Target, a transposase IS111A/IS1328/IS1533 N-terminal domain-containing protein from a termite gut metagenome: MKKIIMGMDVSKQSVDVCVIFGDDILLEKQISNTISCIESFLQSFLKKHSFSVSDVLVCAEYTGKYTYPLCPSCRKVGVDLWLEPLRY

Starting nanobody, numbered sequentially along the chain: EVQLVESGGGLVQPGGSLRLSCTTSTSLSSLNALGWYRQAPGKQRELVASILGKNGTFYADSMKGRFTISRDNARNTVFLEMNNLTTEDTAVYYCNAIRESPSDDDDDYWGQGTQVTVSS

The predicted pose of the binder on its target:
Amino acid sequence: MKKIIMGMDVSKQSVDVCVIFGDDILLEKQISNTISCIESFLQSFLKKHSFSVSDVLVCAEYTGKYTYPLCPSCRKVGVDLWLEPLRY
Amino acid sequence: EVQLVESGGGLVQPGGSLRLSCTTSTSLSSLNALGWYRQAPGKQRELVASILGKNGTFYADSMKGRFTISRDNARNTVFLEMNNLTTEDTAVYYCNAIRESPSDDDDDYWGQGTQVTVSS
């Protein structure tokens, strides 16, 4: 079971991040929607809180091109990514 | 700025117990994470335990079952109860706090540390 769930609400230029540990919101932050900013956020979070990549699941709705930086960022850092299909 | 002051360290015999305290200069509820780390001579600093968000606790695997992290919000104090201590627990213990900002870089605060020595 994943200890950390990161919900990411992706827009054209930004990502709104909500990090959940158990039943608690640990932090909420807005970052730039680029590979480098998402990578830096993930790496800094893991180091600061002493979690491993296997502890984290990133969740976001698939929104086409705006979600394109998220997959390579998660792959490079090594965290699991779940892209929810949009409901019609 | 958040100030952290540790206390409760000292000399204890193997099998003994200690409780460490860390008093913060701000409300604990304003902090995203609170934790205890330790550093033995010649080793890297390692996580002992943390409180994440309001109630989530996380322990390093090697500490599980012997150490308990807790907090008293009214006194702005975080505790580490250590039981069944061995000489391998000898280290400087550091209190840590993290305050995350929605738009800015988060702040990472450390105390000066309190020495715990386990010796027969």

Every structure and binding effect described here was predicted by computer rather than measured.

## Design 1

The nanobody received p.Leu52Ala + p.Lys54Arg + p.Glu100Tyr + p.Pro102Tyr. In CDR2, Leu52 had rested against target Phe21, Leu26 and Phe51, and Lys54 had grazed Asp24. In CDR3, Glu100 had lain against target Leu27, and Pro102 had brushed Lys29.

The modelled interaction got stronger, making this the running best. Tyr100 spread across target Leu26, Leu27, Lys48 and His49, hydrogen-bonding to His49. Tyr102 covered the target strand from Glu28 to Gln30, paired backbones with Gln30 and hydrogen-bonded to Asp16. Arg54 made a backbone hydrogen bond with target Asp24, while Ala52 gave up Phe51. The tyrosines, each offering a broad ring and a hydroxyl, plausibly outweighed the contacts lost, though neither was tested alone.

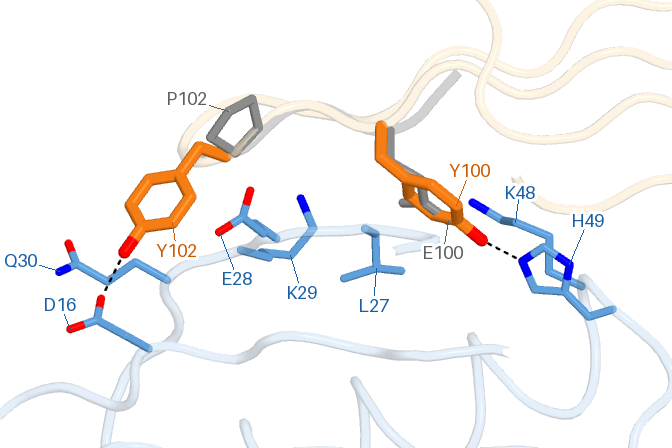
Binder mutations p.Glu100Tyr + p.Pro102Tyr, with old side chains gray, new ones orange and target residues, including Asp16, Leu27, Gln30 and His49, blue. Only one of the repeated predictions is pictured each time, with dashes for its possible hydrogen bonds; the text goes by what most predictions agree on, which may be fewer bonds.

## Design 2

Next came p.Asn55Ser + p.Gly56Leu + p.Thr57Ala + p.Phe58Glu, all in CDR2. Asn55 had a backbone hydrogen bond with target Asp24, Gly56 and Thr57 skimmed Phe21, Gly56 also brushed Asp24, and Phe58 leaned on Phe51.

This weakened the modelled interaction. Leu56 reached target Phe21, and Glu58 formed a salt bridge with Lys3 while still touching Phe51, but Ser55 and Ala57 held no lasting contact. The gains may not have repaid the loss of an aromatic ring and the Asp24 bond.

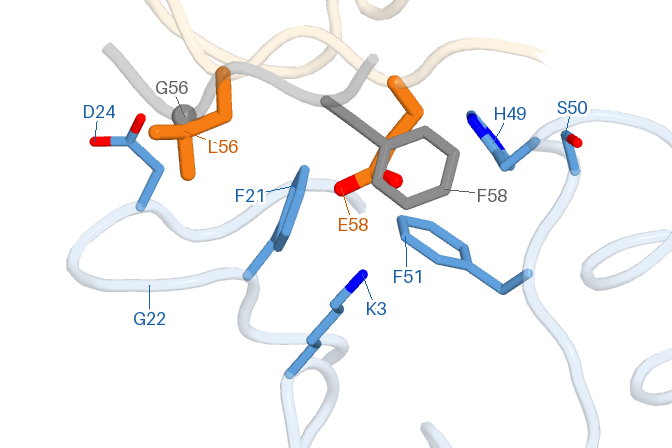
Mutations p.Phe58Glu + p.Gly56Leu near target Lys3, Phe21 and Phe51.

## Design 3

This design carried p.Asn32Arg + p.Gly56Ala + p.Tyr100Arg + p.Ser101Asp. Asn32, in CDR1, had hydrogen-bonded to the backbone of target Leu26, and Ser101 had a backbone bond with Lys29. Gly56 lay lightly by target Phe21 and Asp24, and Tyr100 spanned Leu27 and His49.

The modelled interaction became much weaker, with no reliable placement of the binder. Arginine at 100 may have been a poor match beside the target's positive Lys48, though any of the mutations could have contributed.

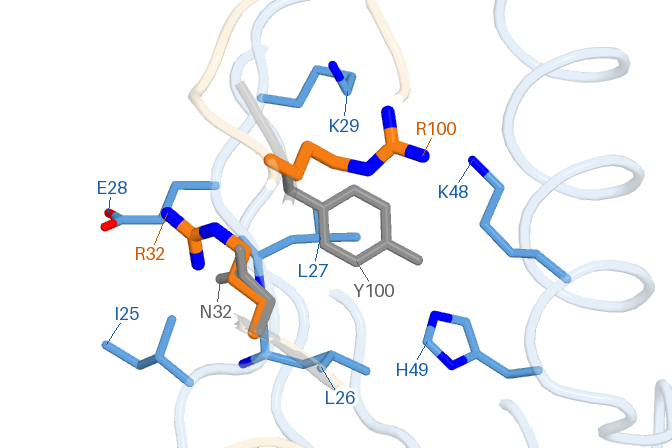
Mutations p.Tyr100Arg + p.Asn32Arg laid onto the earlier pose, near target Leu26, Leu27 and His49.

## Design 4

The pair p.Tyr100Phe + p.Asp106Gly removed a hydroxyl and a carboxylate from CDR3. Tyr100 had hydrogen-bonded to target His49, and Asp106 had formed salt bridges with Lys29 and Lys48.

A much weaker modelled interaction followed, and the pose was uncertain. Since phenylalanine kept the ring, the result suggested that the hydroxyl, the negative charge or both mattered, although glycine could also have loosened the loop.

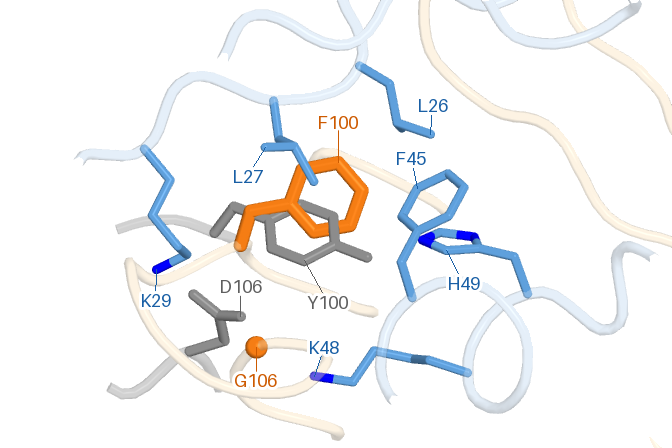
Mutations p.Tyr100Phe + p.Asp106Gly overlaid on the earlier pose, beside target Lys29, Lys48 and His49.

## Design 5

Here the mutations were p.Asn55Tyr + p.Tyr100Phe + p.Ser101Asp + p.Tyr102Pro. Asn55 and Ser101 had backbone bonds with target Asp24 and Lys29, respectively. Tyr100 had bonded to target His49, and Tyr102 to Asp16 and Gln30.

The modelled interaction weakened sharply, leaving no dependable pose. Both tyrosine hydroxyls were gone, and proline, lacking a backbone NH, probably suited pairing with the target strand poorly.

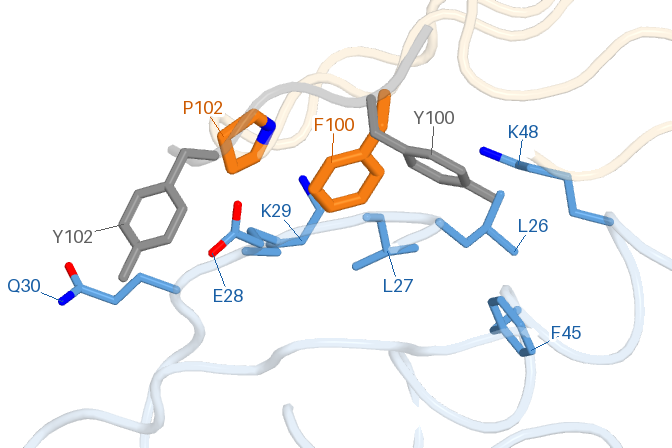
Mutations p.Tyr100Phe + p.Tyr102Pro placed on the earlier pose, near target Leu27, Lys29 and Gln30.

## Design 6

CDR2 received p.Gly56Val + p.Thr57Glu. Both original residues had only brushed target Phe21, with Gly56 also close to Asp24.

The modelled interaction came out weaker. Val56 settled against target Phe21, Glu57 found no stable partner, and binder Asn55 lost its backbone bond with Asp24. As in design 2, a purely hydrophobic contact at 56 seemed too little to offset that loss.

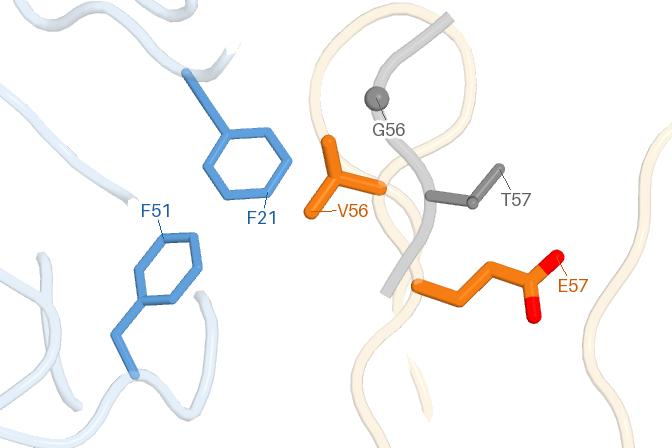
Mutations p.Gly56Val + p.Thr57Glu with target Phe21 and Phe51.

## Design 7

The set p.Ala52Met + p.Gly53Trp + p.Thr57Phe + p.Asp106Gln added bulk to CDR2 and removed a CDR3 charge. Ala52 had sat against target Phe21 and Leu26, Gly53 had skimmed Asp24 to Leu26, and Thr57 had grazed Phe21. Asp106 had paired with target Lys29 and Lys48.

The modelled interaction was far weaker, and no trustworthy pose emerged. Crowding from several large hydrophobic residues together, or the loss of the salt bridges, could have been responsible.

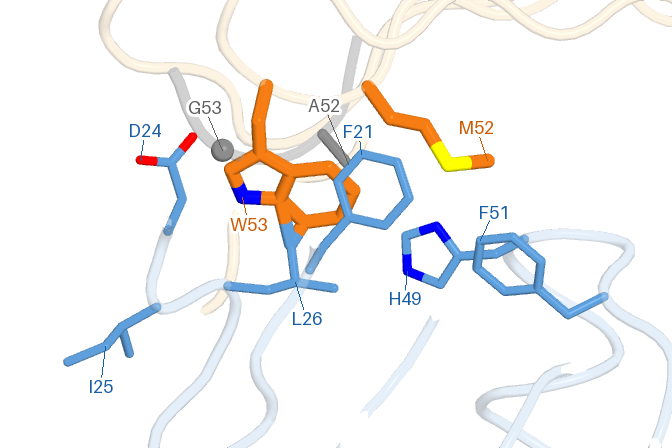
Mutations p.Ala52Met + p.Gly53Trp near target Phe21, Asp24 and Leu26.

## Design 8

Two arginines entered through p.Gly53Arg + p.Ser103Arg. Gly53 had lightly touched target Asp24, Ile25 and Leu26, while Ser103 had no consistent contact.

The modelled interaction got much stronger, and this became the running best. Arg53 made a backbone hydrogen bond with target Asp24, and Arg103 hydrogen-bonded to Gln30. Binder Ala52 moved from target Phe21 and Leu26 to Asp24, binder Gly56 took over from Asn55 in bonding to Asp24, and binder Asn96 reached target Lys48. Positive charge may have suited the acidic surroundings of both sites, although neither arginine showed a salt bridge.

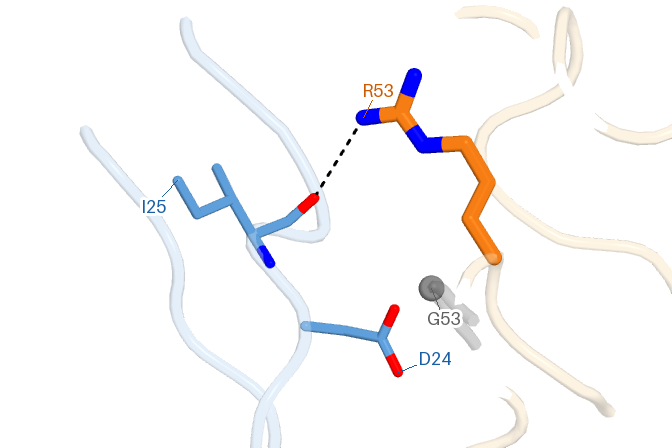
Mutation p.Gly53Arg beside target Asp24 and Ile25.

## Design 9

The new running best received p.Asn55Ser + p.Phe58Thr + p.Ile98Leu + p.Tyr102Phe. Asn55 now only grazed target Asp24, Phe58 lay against Lys3, Ser50 and Phe51, Ile98 met Lys48, and Tyr102 still bonded to Asp16.

These mutations greatly weakened the modelled interaction and left the pose unresolved. Losing the ring at 58 and the hydroxyl at 102 were plausible causes that could not be separated.

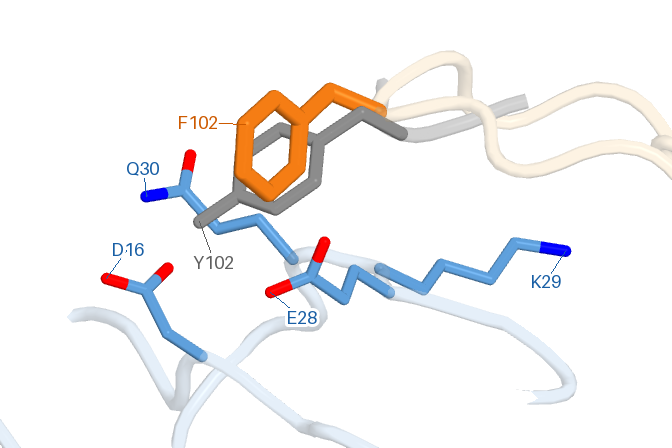
Mutation p.Tyr102Phe with target Asp16, Glu28, Lys29 and Gln30.

## Design 10

This design combined p.Arg53Ile + p.Tyr100Asn + p.Asp104Asn + p.Asp108Glu. Arg53 had bonded with target Asp24, Tyr100 had covered Leu27 and His49, Asp104 had brushed Lys29, and Asp108 had a salt bridge with Lys48.

Again the modelled interaction was much weaker, without a credible pose. Asparagine can hydrogen-bond but probably could not replace the reach and surface of Tyr100. The charges removed at 53 and 104 may also have counted.

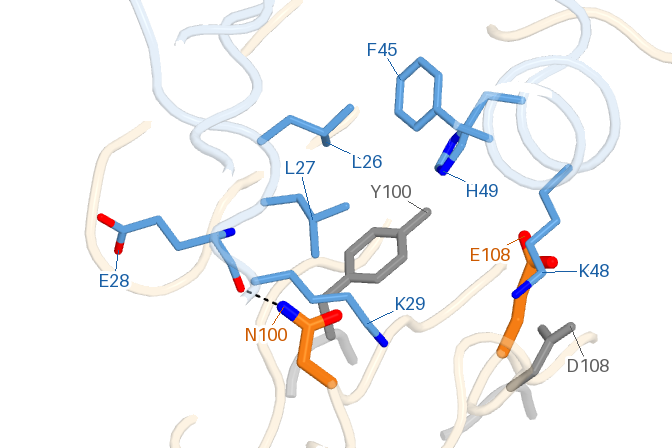
Mutations p.Tyr100Asn + p.Asp108Glu near target Leu27, Lys48 and His49.

## Design 11

The mutations p.Asn32Val + p.Gly56Val + p.Thr57Ala + p.Tyr100Glu involved all three CDRs. Asn32 had bonded to the backbone of target Leu26, Gly56 to Asp24 and Tyr100 to His49, while Thr57 had skimmed Phe21.

The modelled interaction weakened markedly, and the binder could not be placed with confidence. Valine at 32 offered no side-chain hydrogen bond, and returning 100 to glutamate removed the ring, so both were reasonable suspects.

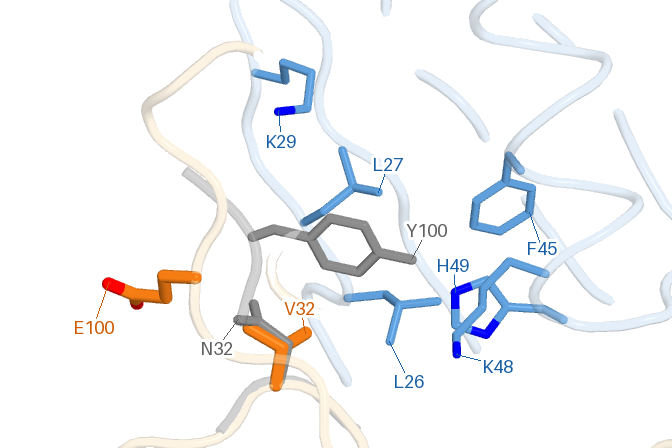
Mutations p.Tyr100Glu + p.Asn32Val superimposed on the earlier pose, by target Leu26, Leu27 and His49.

## Design 12

Next was p.Gly56Thr + p.Ser101Phe + p.Asp106Glu + p.Asp107Glu. Gly56 and Ser101 had backbone bonds with target Asp24 and Lys29, respectively. Asp106 had a salt bridge with target Lys29, and Asp107 had no regular partner.

A stronger modelled interaction made this the running best. Thr56 nestled against target Phe21 and Asp24, hydrogen-bonding to Asp24 and the Phe21 backbone. Glu106 lay along target Lys48 and formed a salt bridge with it, Phe101 kept the Lys29 bond, and Glu107 stayed free. Binder Ala52 regained target Phe21 and binder Asp104 bonded with Lys29, while the Asn96 bond was lost. Threonine resembles valine but carries a hydroxyl, which may explain the contrast with design 6, though the accompanying mutations differed.

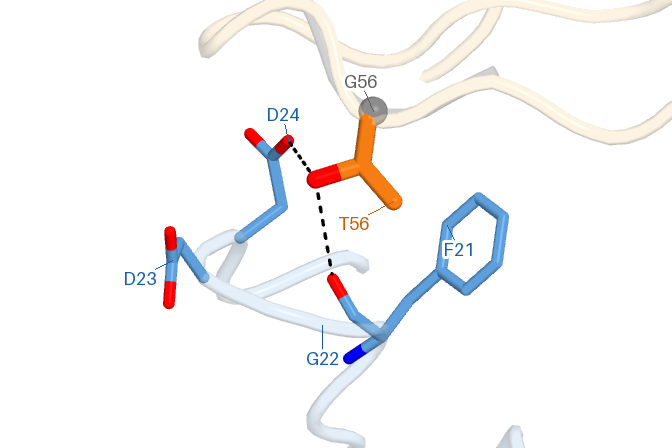
Mutation p.Gly56Thr beside target Phe21, Gly22, Asp23 and Asp24.

## Design 13

With p.Tyr100Asn + p.Tyr102Arg, both CDR3 tyrosines were replaced. Tyr100 had engaged target Leu27 and His49, and Tyr102 had engaged Asp16 and Glu28 to Gln30.

The modelled interaction got far weaker, and no convincing pose remained. With nothing else changed, this was the clearest sign that at least one tyrosine anchored the complex.

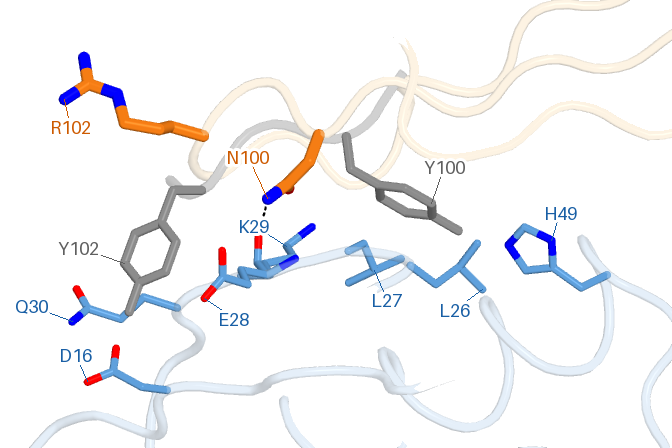
Mutations p.Tyr100Asn + p.Tyr102Arg among target Asp16, Leu27, Gln30 and His49.

## Design 14

This design introduced p.Asn32Ile + p.Ala33Asn + p.Ile98Ala + p.Tyr102His. Asn32 had bonded to the backbone of target Leu26, Ala33 had grazed Leu26 and His49, Ile98 had met Lys48, and Tyr102 had linked Asp16 and Gln30.

The result was a much weaker modelled interaction in a shifted pose. Ile32 rested on target Leu26 and Leu27, and Asn33 took over the Leu26 bond. His102 paired backbones with target Glu28 and Gln30 but missed Asp16, and Ala98 lost contact. Framework residues Tyr37 and Leu47 left target Lys48 and Ser50. Strand pairing alone apparently could not preserve the fit.

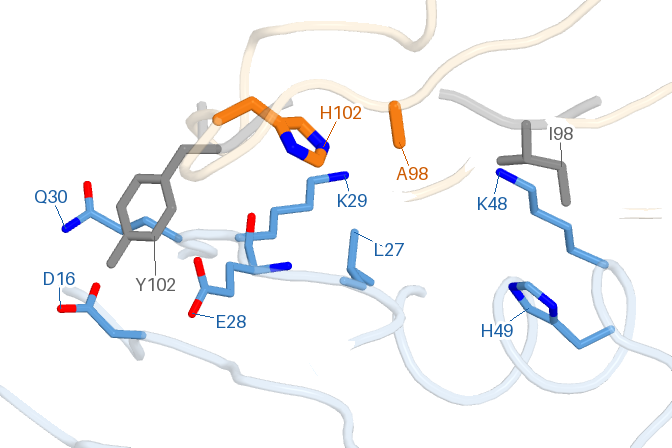
Mutations p.Tyr102His + p.Ile98Ala near target Asp16, Gln30 and Lys48.

## Design 15

The mutations were p.Ala52Gly + p.Phe101Pro + p.Asp104Gly + p.Glu106Asp. Ala52 had touched target Phe21 and Asp24, Phe101 and Asp104 had backbone bonds with Lys29, and Glu106 had paired with Lys48.

The modelled interaction weakened greatly, with the pose in doubt. Aspartate at 106 had served in earlier running bests, so the proline and glycines, which alter backbone flexibility, seemed likelier causes.

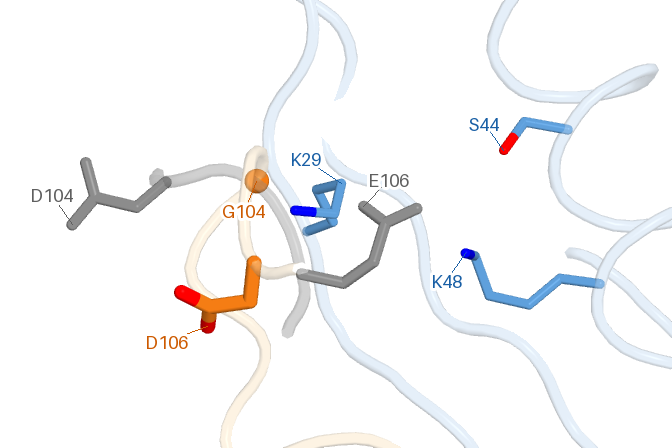
Mutations p.Glu106Asp + p.Asp104Gly laid onto the earlier pose, near target Lys29, Ser44 and Lys48.

## Design 16

In p.Ala52Arg + p.Phe58Ile + p.Tyr100Thr + p.Glu106Met, four contacting residues changed. Ala52 had faced target Phe21 and Asp24, and Phe58 had met Lys3, Phe21 and Phe51. Tyr100 had covered target Leu27 and His49, and Glu106 had paired with Lys48.

No reliable pose was found, and the modelled interaction was much weaker. Removing two rings and a salt bridge at once left several possible explanations.

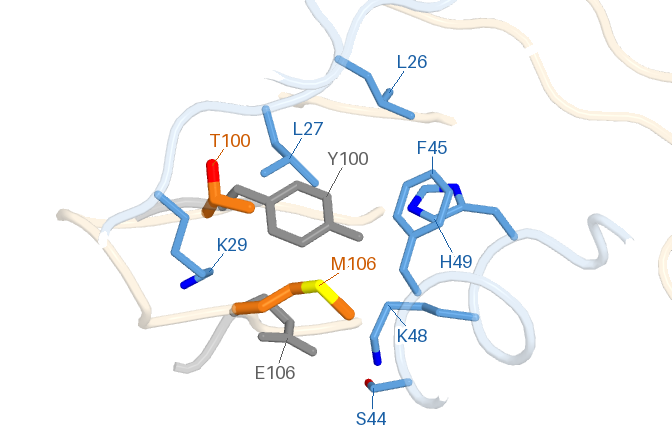
Mutations p.Tyr100Thr + p.Glu106Met overlaid on the earlier pose, beside target Leu27, Lys48 and His49.

## Design 17

The running best received p.Arg54His + p.Phe101Glu + p.Tyr102Arg + p.Asp108Trp. Arg54 had bonded with target Asp24, Phe101 with Lys29, and Tyr102 with Asp16 and Gln30. Asp108 had a salt bridge with target Lys48.

The modelled interaction became far weaker as the pose shifted. His54 moved to target Asp23, Trp108 lay against Lys48 and His49, and binder Arg53 gained a salt bridge with Asp24. However, Glu101 disengaged, Arg102 only grazed target Glu28, and framework contacts with Lys48 and Ser50 disappeared. The loosened hold on the strand probably outweighed the gains.

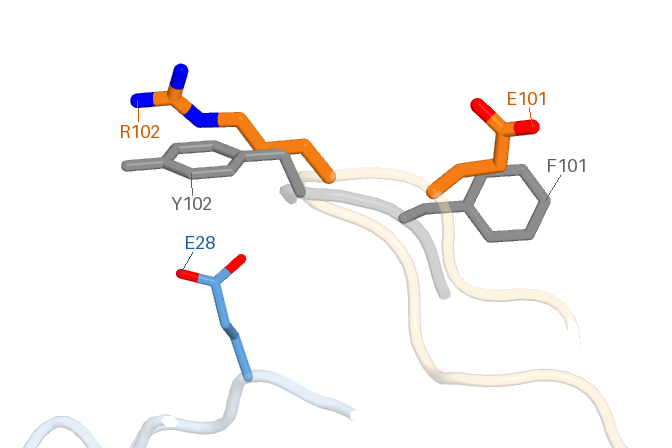
Mutations p.Tyr102Arg + p.Phe101Glu near target Glu28, with the old binder laid onto the new pose.

## Design 18

This design carried p.Arg54Thr + p.Phe58Trp + p.Tyr102Arg + p.Arg103Lys. Arg54 had contacted target Asp24, and Phe58 had met Lys3, Phe21 and Phe51. Tyr102 had bonded to target Asp16 and Gln30, and Arg103 to Gln30.

The modelled interaction got much weaker. Thr54 hydrogen-bonded to target Asp24, Trp58 added Leu26 and a bond to the His49 backbone, and Lys103 formed a salt bridge with Asp16 and paired backbones with Gln30. Yet Arg102 again only brushed target Glu28, and binder Ala52 and Thr56 lost contacts with Phe21. The new bonds apparently could not compensate.

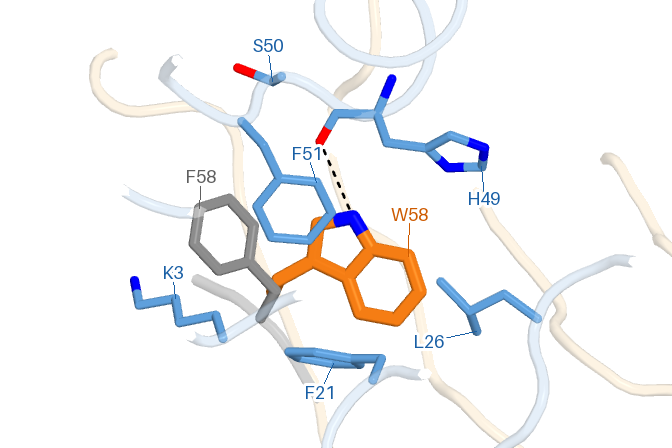
Mutation p.Phe58Trp among target Phe21, Leu26, His49 and Phe51.

## What the predictions favored

Design 12, which carried forward the mutations of designs 1 and 8, was the overall best. Its modelled interaction was much stronger than that of the starting nanobody, and its predicted interface was confident.

Final sequence: EVQLVESGGGLVQPGGSLRLSCTTSTSLSSLNALGWYRQAPGKQRELVASIARRNTTFYADSMKGRFTISRDNARNTVFLEMNNLTTEDTAVYYCNAIRYFYRDDEEDYWGQGTQVTVSS

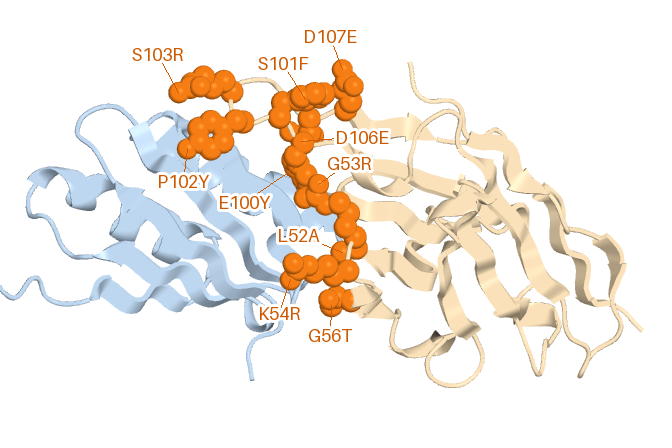
The whole final complex, with the target pale blue, the binder pale orange and side chains that differ from the start as orange spheres.

In CDR3, the predictions favored a ring and a hydroxyl at both 100 and 102: Tyr100 against target Leu27 and His49, and Tyr102 along Glu28 to Gln30, reaching Asp16. Backbone bonds from binder 101 and 104 to target Lys29, and Arg103 bonding to Gln30, completed the hold on this strand. Target Lys48 was best met by acidic residues at binder 106 and 108, with hydrophobic Ile98 alongside.

In CDR2, they favored a small Ala52, arginines at 53 and 54 near target Asp24, a small hydroxyl-bearing Thr56 between Phe21 and Asp24, and aromatic Phe58 against Phe21 and Phe51. Asn32 in CDR1 bonded to the backbone of target Leu26, and framework Tyr37 and Leu47 met target Lys48 and Ser50.

The predictions disfavored replacing either CDR3 tyrosine, neutralizing 106, putting a purely hydrophobic side chain at 56, or adding proline or glycine to the contacting stretch of CDR3. Because mutations always came in groups, these preferences remained inferences rather than isolated effects.